Side-chain replacements in a nanobody directed at a MoaD family protein

Target, a MoaD family protein from Acetomicrobium: MIVRFYASLRDVTGTKEARIAGCKTVGELLKRMCDKYGKAFEDLLLRDGSLIVGVMVLVNGTHIAHLQGLDTPLSDDCVVDVFPPVAGG

Starting nanobody (VHH): QVQLVESGGGLVQAGDSLRLACAASGITSSIDLMGWFRQAPGKEREYIARIAKLFDATYYADSVKGRYTISRDNAKNTAYLQMNSLKPEDTANYYCAATGFLTSGRREEDFAYWGQGTQVTVSS

Structure prediction before any mutation:
Amino acid sequence: MIVRFYASLRDVTGTKEARIAGCKTVGELLKRMCDKYGKAFEDLLLRDGSLIVGVMVLVNGTHIAHLQGLDTPLSDDCVVDVFPPVAGG
Amino acid sequence: QVQLVESGGGLVQAGDSLRLACAASGITSSIDLMGWFRQAPGKEREYIARIAKLFDATYYADSVKGRYTISRDNAKNTAYLQMNSLKPEDTANYYCAATGFLTSGRREEDFAYWGQGTQVTVSS
Repeated sequence: MIVRFYASLRDVTGTKEARIAGCKTVGELLKRMCDKYGKAFEDLLLRDGSLIVGVMVLVNGTHIAHLQGLDTPLSDDCVVDVFPPVAGG
Repeated sequence: QVQLVESGGGLVQAGDSLRLACAASGITSSIDLMGWFRQAPGKEREYIARIAKLFDATYYADSVKGRYTISRDNAKNTAYLQMNSLKPEDTANYYCAATGFLTSGRREEDFAYWGQGTQVTVSS
């Protein structure tokens, strides 16, 4: 799948998008990205081990809150958009 | 819609262990956080533990830290609370609660779904 990064996520990943394969769910994708991009990436998205309020993850343009959340299925044809929170918490 | 059912409460003696379970049913994919609260007679409800689906990250109140362990089984949609070294002060009605990722899950008010409670009584 293609993952597109927005705002400060571009700085910590060094890119506006990446191709990631082999993730079956959004939760698995988030874990993979935190492992790949490290603490700085994780700190933009997580607090106390859960997603910061205001983080948005879109699968094919639909927010995962309107899908199956972290269990939302992913395929290699998906486009995932990731946004950090806009305002401090 | 999410329904939560607690089990595993009972009467035990000080120093004993007890394991509570909270089974979730319904649209369980909407759950990001599962937590445990307790309410002793004449006291306000206390937020004691929480586990997140992502990374199984945990929180514990100071009153239970080191004695209680929260865990979960995603395949069963169940959270567990292992309670060790129980004291009479742990006597309370124990409630399971759950919420999605649209809340921080840091306060009682952030939890959308609640169980009916299971009583734990610790005799001296």

The site comprised helical target residues, including Gly27, Leu30, Lys31, Ile64 and Ala65, and loops spanning Leu46 to Val55 and Gly69 to Asp71. At the start, the binder's CDR2 rested Leu54 and Phe55 near target Lys31 and Leu46, while CDR3 placed Phe101 against Ile64 and Ala65. Numbering is sequential along each chain, not by an antibody scheme. All structures and binding effects were computed rather than measured, and may be mistaken. Replaced residues always belong to the binder, and the starting nanobody was the initial lead.

Leu54 to Phe, in CDR2, made for a worse predicted binder. Leucine had nestled among target Gly27, Leu30, Lys31 and Leu46, whereas the variant could not be placed reliably. The rigid ring may have fitted this spot poorly.

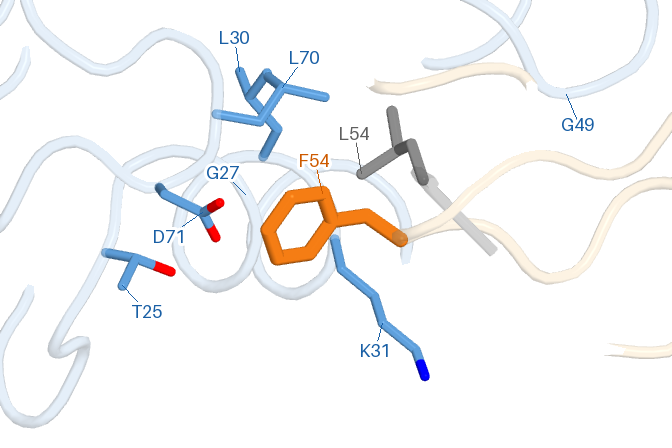
Leu54 to Phe near target Gly27, Leu30 and Lys31, with the old side chain gray, the new one orange and target residues blue. Here and below, any dashes link polar atoms that lie close in one sampled model; a bond that most other predictions lack is treated as absent in the text.

Bearing Ser29 to Asn, Leu54 to Asn, Phe55 to Gln and Thr103 to Ser, the binder was predicted to bind less strongly. No dependable complex emerged. Making both greasy CDR2 residues polar plausibly weakened packing around target Leu46, although no replacement was isolated.

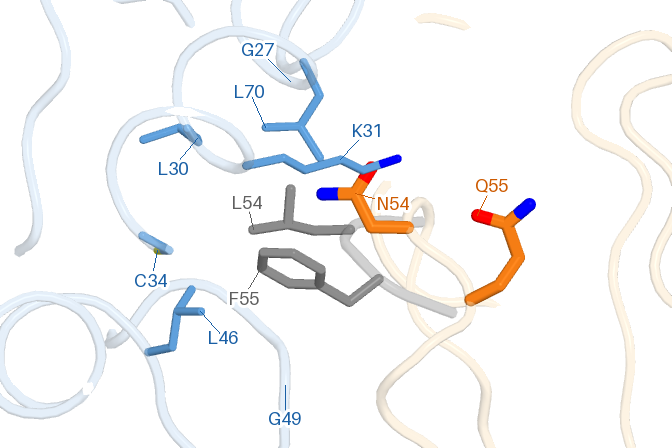
Leu54 to Asn and Phe55 to Gln, laid onto the earlier pose, near target Lys31 and Leu46.

With Phe55 to Leu, engagement was expected to be impaired. The ring had lain against target Lys31, Cys34 and Leu46, and the variant's position was uncertain. Since leucine is also hydrophobic, the ring's size or flat shape probably mattered.

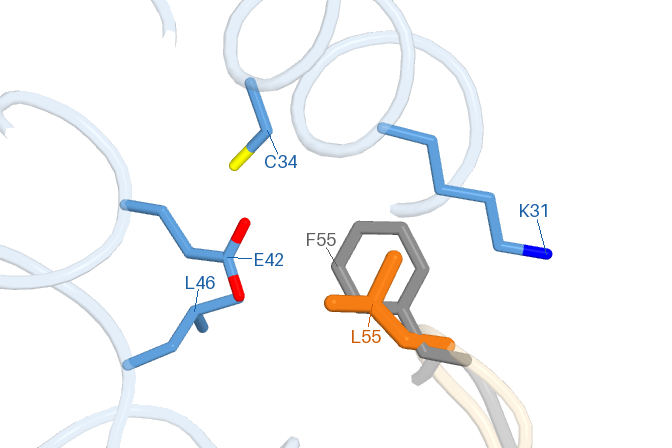
Phe55 to Leu beside target Lys31, Cys34 and Leu46.

For Phe55 to Leu together with Leu102 to Gly, Thr103 to Ile and Arg106 to Pro, the modelled interface was likely worse than the current lead's. The three CDR3 replacements, which removed a side chain touching target Ala65 and a positive charge near target Arg47, did not restore a credible pose.

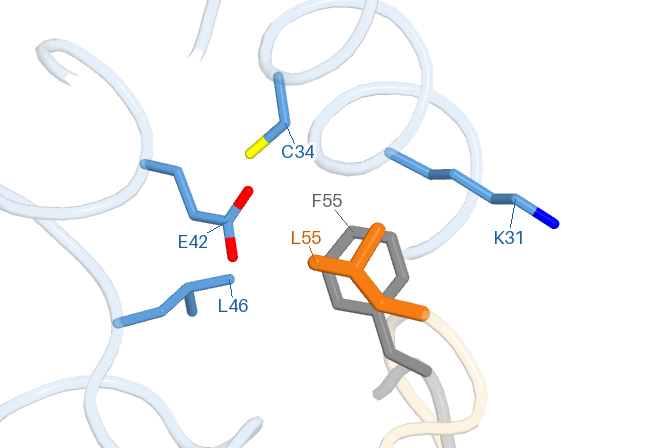
Phe55 to Leu near target Cys34, Glu42 and Leu46.

Ser104 to Thr with Arg106 to Leu, both in CDR3, gave a poorer predicted binder with no settled orientation. Ser104 had only grazed target Val53, and removing Arg106 should have eased repulsion from target Arg47, so the contacts did not explain the result.

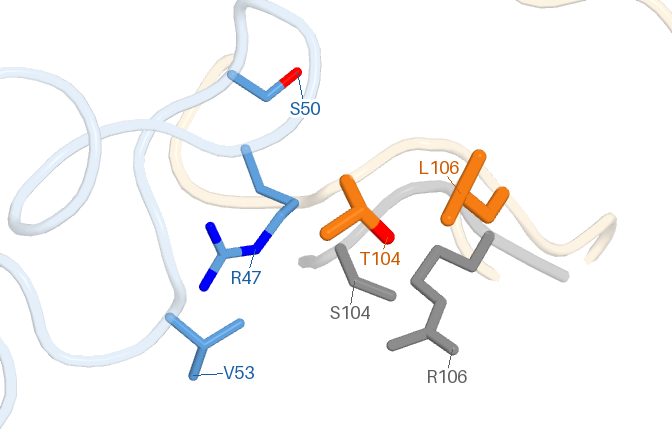
Arg106 to Leu and Ser104 to Thr near target Arg47, Ser50 and Val53.

Carrying Leu33 to Phe and Phe55 to Tyr, the binder was computed to hold the target more weakly, and its placement was unresolved. Leu33, in CDR1, had merely brushed target Ser50. Either added bulk there or a hydroxyl near target Cys34 and Leu46 could have been responsible.

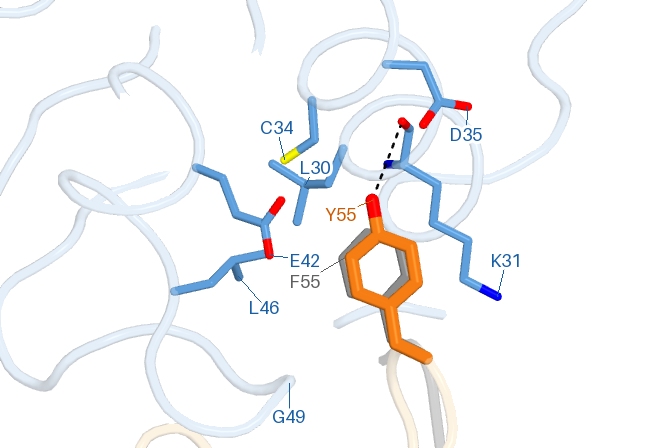
Phe55 to Tyr beside target Lys31, Cys34 and Leu46.

With Ser29 to Tyr, in CDR1, predicted engagement was enhanced. Serine had touched only target Gln68, while the longer aromatic side chain also reached Asp71. Elsewhere, binder Asp32 gained a hydrogen bond to target Ser50, binder Arg50 a salt bridge to Asp48, and binder Ala52 a contact with Gly49, suggesting that the whole nanobody sat more snugly. This design became the current lead.

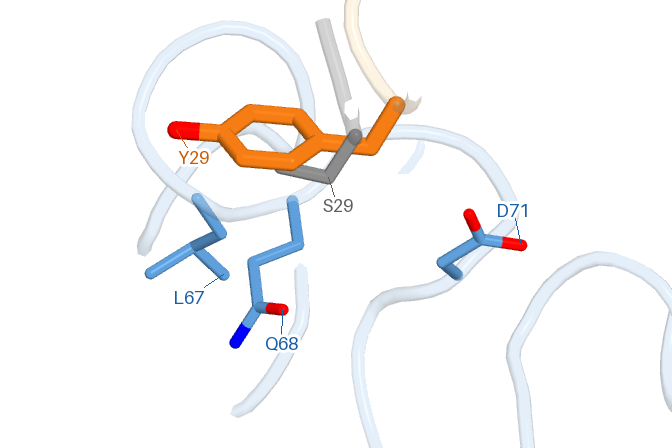
Ser29 to Tyr beside target Leu67, Gln68 and Asp71.

For Tyr29 to Ser, Lys53 to Leu, Phe101 to Trp and Arg106 to Asp, the computed interface was far worse than the current lead's. No reliable pose remained. The design gave up the tyrosine and the salt bridges from Lys53 to target Asp71 and Arg106 to target Asp48. It also enlarged a ring already surrounded by target Leu51, Ile64, Ala65, Gly69 and Leu70. These effects could not be separated.

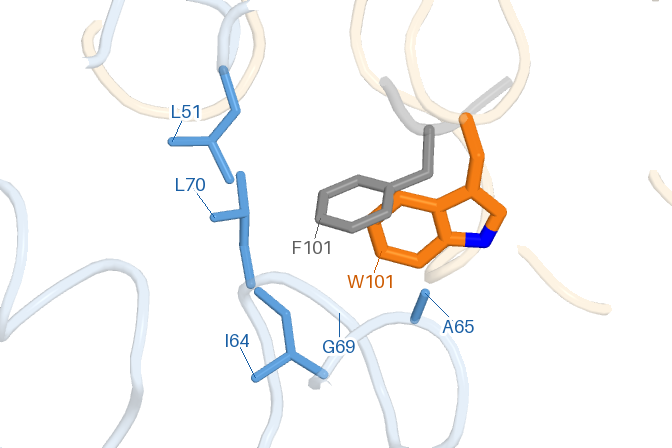
Phe101 to Trp, laid onto the earlier pose, among target Leu51, Ile64 and Leu70.

Leu33 to Phe with Arg50 to Thr made for a much worse predicted binder, which could not be positioned with confidence. Short, neutral threonine could not reproduce the arginine's salt bridge to target Asp48. However, Phe33 had also appeared in an earlier unfavorable design and may have contributed.

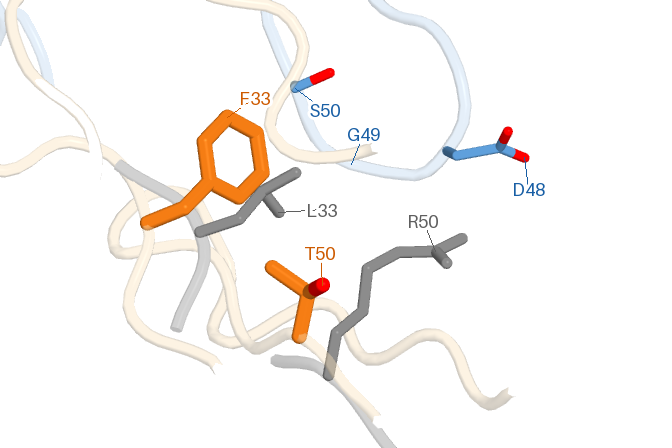
Leu33 to Phe and Arg50 to Thr beside target Asp48, Gly49 and Ser50.

Bearing Tyr29 to Ser, Asp32 to Asn, Lys53 to Ile and Thr103 to Leu, the binder was predicted to bind far less strongly. Its pose was indeterminate. Tyr29 and Lys53 had both met target Asp71, and Asp32 had hydrogen-bonded to target Ser50, so several supports probably weakened together.

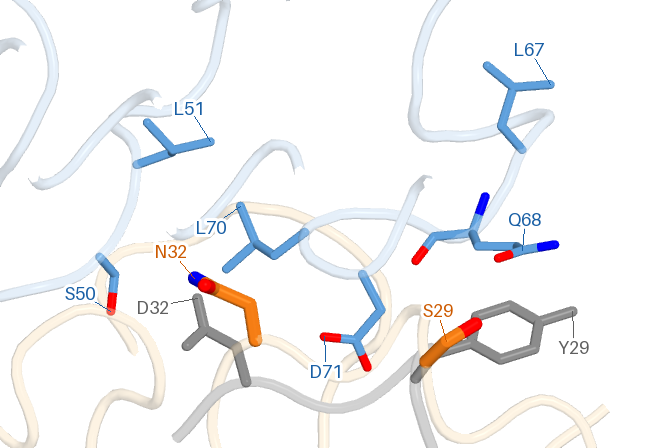
Tyr29 to Ser and Asp32 to Asn near target Ser50, Gln68 and Asp71.

With Tyr59 to Asp and Leu102 to Tyr, engagement was expected to improve. Position 59, in CDR2, made no lasting contact before or after. Leu102 had touched only target Leu51, whereas tyrosine lay across Leu51, Ile52, Val53 and Val55. It hydrogen-bonded to His63 and the Val55 backbone, and its own backbone bonded to Ser50 and Leu51. Binder Phe101 lost touch with target Gly69 and Leu70, and binder Arg106 no longer sat close to Arg47. A ring with a polar tip seemed suited to this hydrophobic stretch with exposed backbone, though it was not tested alone. Both replacements entered the current lead.

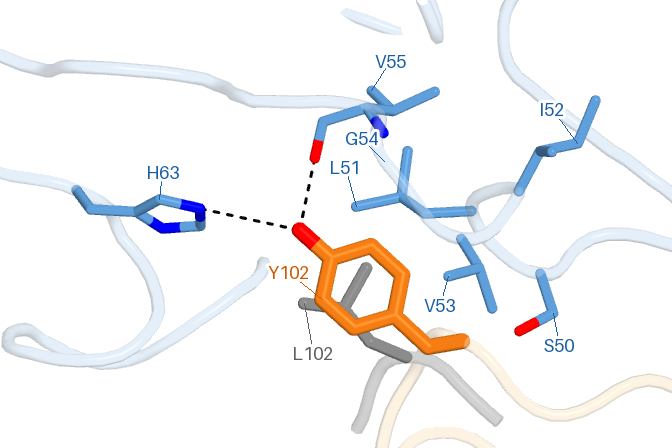
Leu102 to Tyr along target Leu51, Ile52, Val53, Val55 and His63.

For Tyr29 to Ser with Asp32 to Ser, the modelled interface was much poorer than the current lead's, with no trustworthy pose. Asp32 had by then only skimmed target Leu70, so losing the tyrosine's packing against target Gln68 and Asp71 was the likelier cause.

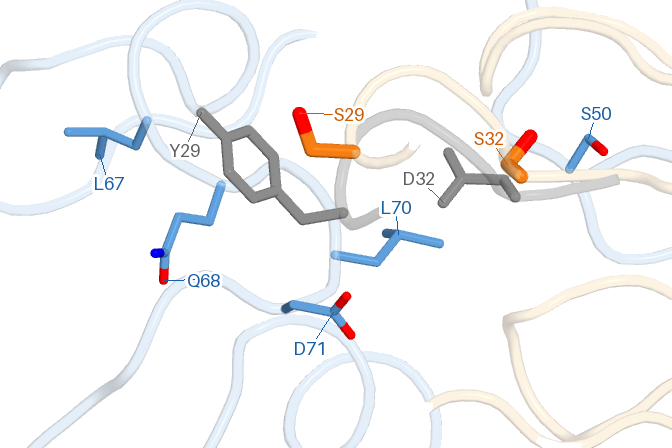
Tyr29 to Ser and Asp32 to Ser near target Gln68, Leu70 and Asp71.

Leu33 to Thr, Leu54 to His, Thr99 to Arg and Thr103 to Gln made for a better predicted binder. His54 kept leucine's contacts with target Gly27 and Leu70 and added hydrogen bonds to Asp71 and, through backbone, Lys31. Its neighbor Phe55 left target Cys34 and gained Leu30, Gly49 and Leu70. Where Thr103 had made a backbone bond to target Ser50, glutamine lay against Arg47 and Ser50 and paired backbone to backbone with Leu51. Binder Lys53 lost its contact with Leu70, and Tyr102 its bond to Ser50. Thr33 remained marginal and Arg99 made no steady contact, so positions 54 and 103 were the probable contributors. All four replacements were carried into the current lead.

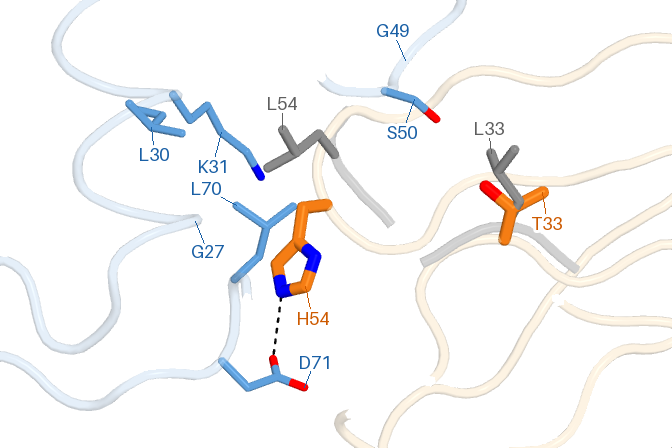
Leu54 to His and Leu33 to Thr near target Gly27, Lys31, Ser50 and Asp71.

Carrying Ala52 to Gln, Lys53 to Tyr, His54 to Trp and Tyr102 to Ser, the binder was computed to bind far more weakly. It adopted a different pose, with Trp54 on target Leu51 and Ser102 on Lys31. Gln52 hydrogen-bonded to target Leu70 and Asp71, but this apparently could not offset losing the Lys53 salt bridge and the contacts of His54 and Tyr102.

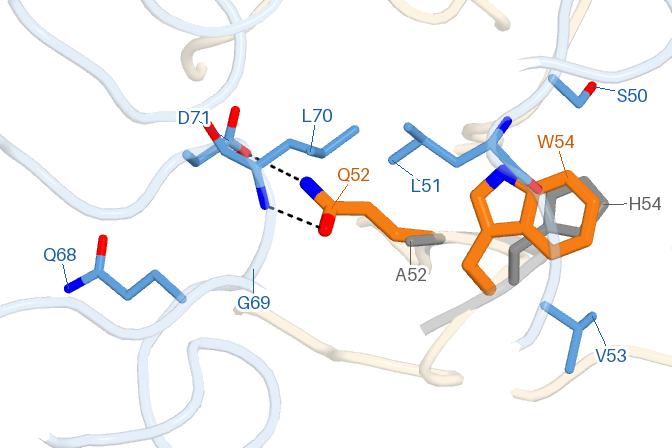
His54 to Trp and Ala52 to Gln, with the old binder laid onto the new pose, near target Leu51, Leu70 and Asp71.

With Thr33 to Tyr and Ala57 to Thr, predicted engagement was severely impaired. Both once marginal positions gained contacts, Tyr33 bonding to the target's Asp48 backbone and Thr57 pressing on Asp48 and Gly49. Yet His54 lost target Gly27, and Phe55 lost Leu30 and Leu70. Added bulk against this loop may have levered CDR2 out of its seat.

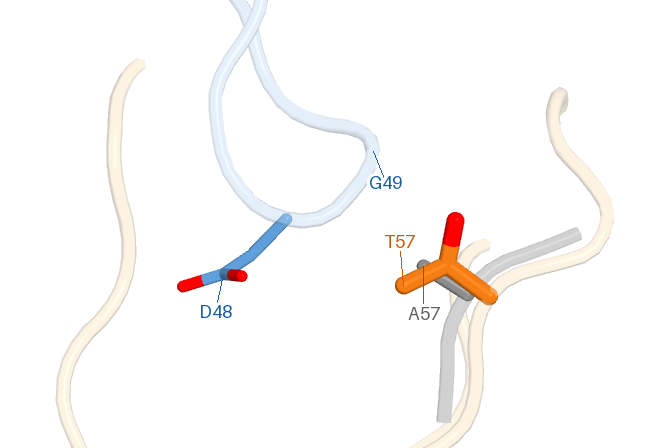
Ala57 to Thr beside target Asp48 and Gly49.

For Tyr29 to Ser, His54 to Leu, Tyr102 to Leu and Gln103 to Leu, the computed interface fell far below the current lead's. Ser29 no longer reached target Asp71, Leu102 retained only Leu51, and Leu103 scarcely met Ser50. Leu54 returned to its original packing, and Phe55 shifted back toward target Cys34. The leucines lacked their predecessors' hydrogen bonds, which probably contributed.

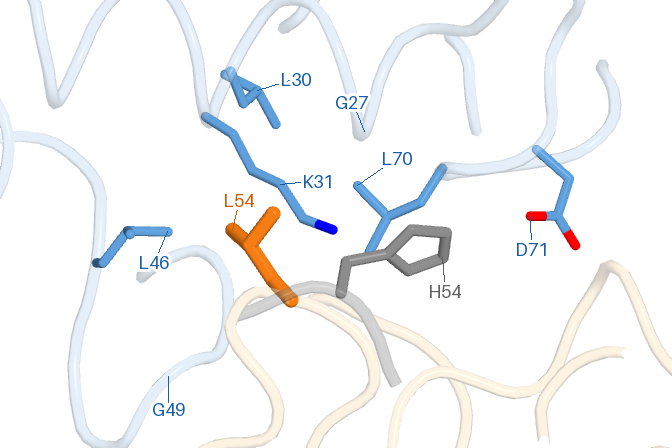
His54 to Leu among target Gly27, Leu30, Lys31 and Leu46.

Phe55 to Thr with Phe101 to Tyr gave a far worse predicted binder and no convincing complex. Threonine was presumably too small to span target Leu30, Leu46 and Leu70, while Tyr101 brought a hydroxyl toward the mostly nonpolar surface around target Leu51 and Ile64. Either could account for the loss.

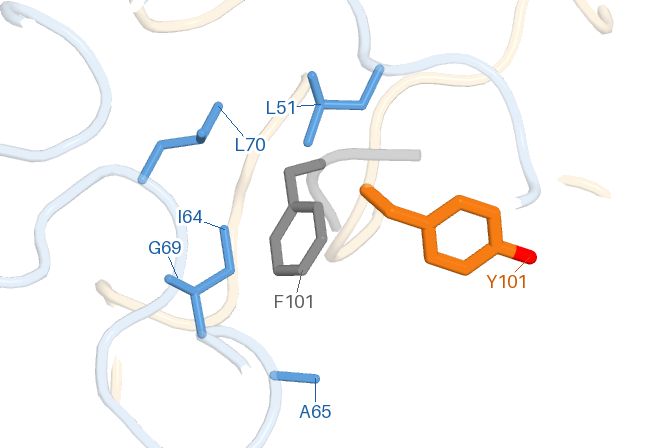
Phe101 to Tyr, laid onto the earlier pose, near target Leu51, Ile64 and Ala65.

Bearing His54 to Arg, the binder was predicted to bind much less strongly. Arginine still touched target Gly27 and Leu70, and it formed a salt bridge with Asp71 and a hydrogen bond to the Leu70 backbone. However, the bond to target Lys31 disappeared and Phe55 lost Leu70. A compact fit appeared to matter more here than another charge pair.

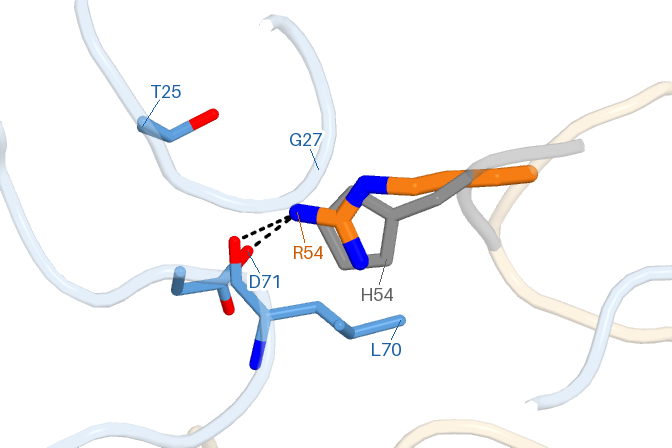
His54 to Arg beside target Gly27, Leu70 and Asp71.

The best design overall carried Ser29 to Tyr, Leu33 to Thr, Leu54 to His, Tyr59 to Asp, Thr99 to Arg, Leu102 to Tyr and Thr103 to Gln. It was predicted to bind far better than the starting nanobody, with a confidently modelled interface.

Its sequence was: QVQLVESGGGLVQAGDSLRLACAASGITYSIDTMGWFRQAPGKEREYIARIAKHFDATDYADSVKGRYTISRDNAKNTAYLQMNSLKPEDTANYYCAARGFYQSGRREEDFAYWGQGTQVTVSS

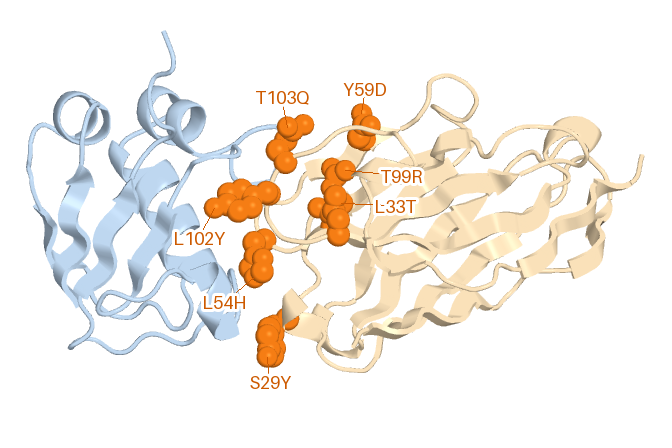
The final complex, with the target pale blue, the binder pale orange and side chains differing from the start as orange spheres.

For this target, the predictions favored aromatic packing bordered by specific polar contacts. They favored phenylalanine at binder position 55, against target Leu30, Lys31, Leu46 and Leu70, and at 101, against Leu51, Ile64 and Ala65. Tyrosine suited position 29, beside target Gln68 and Asp71, and 102, along Leu51 to Val55. Compact, hydrogen-bonding histidine was preferred at 54 and glutamine at 103, with the backbones of 101 and 103 pairing with target Leu51. Positive side chains at binder positions 50 and 53 matched target Asp48 and Asp71. The predictions disfavored leucine at 55 and phenylalanine or arginine at 54, each tested alone. On weaker evidence from combined replacements, they also disfavored bulk at 33 or 57, larger rings at 101, and removal of either tyrosine or either positive charge.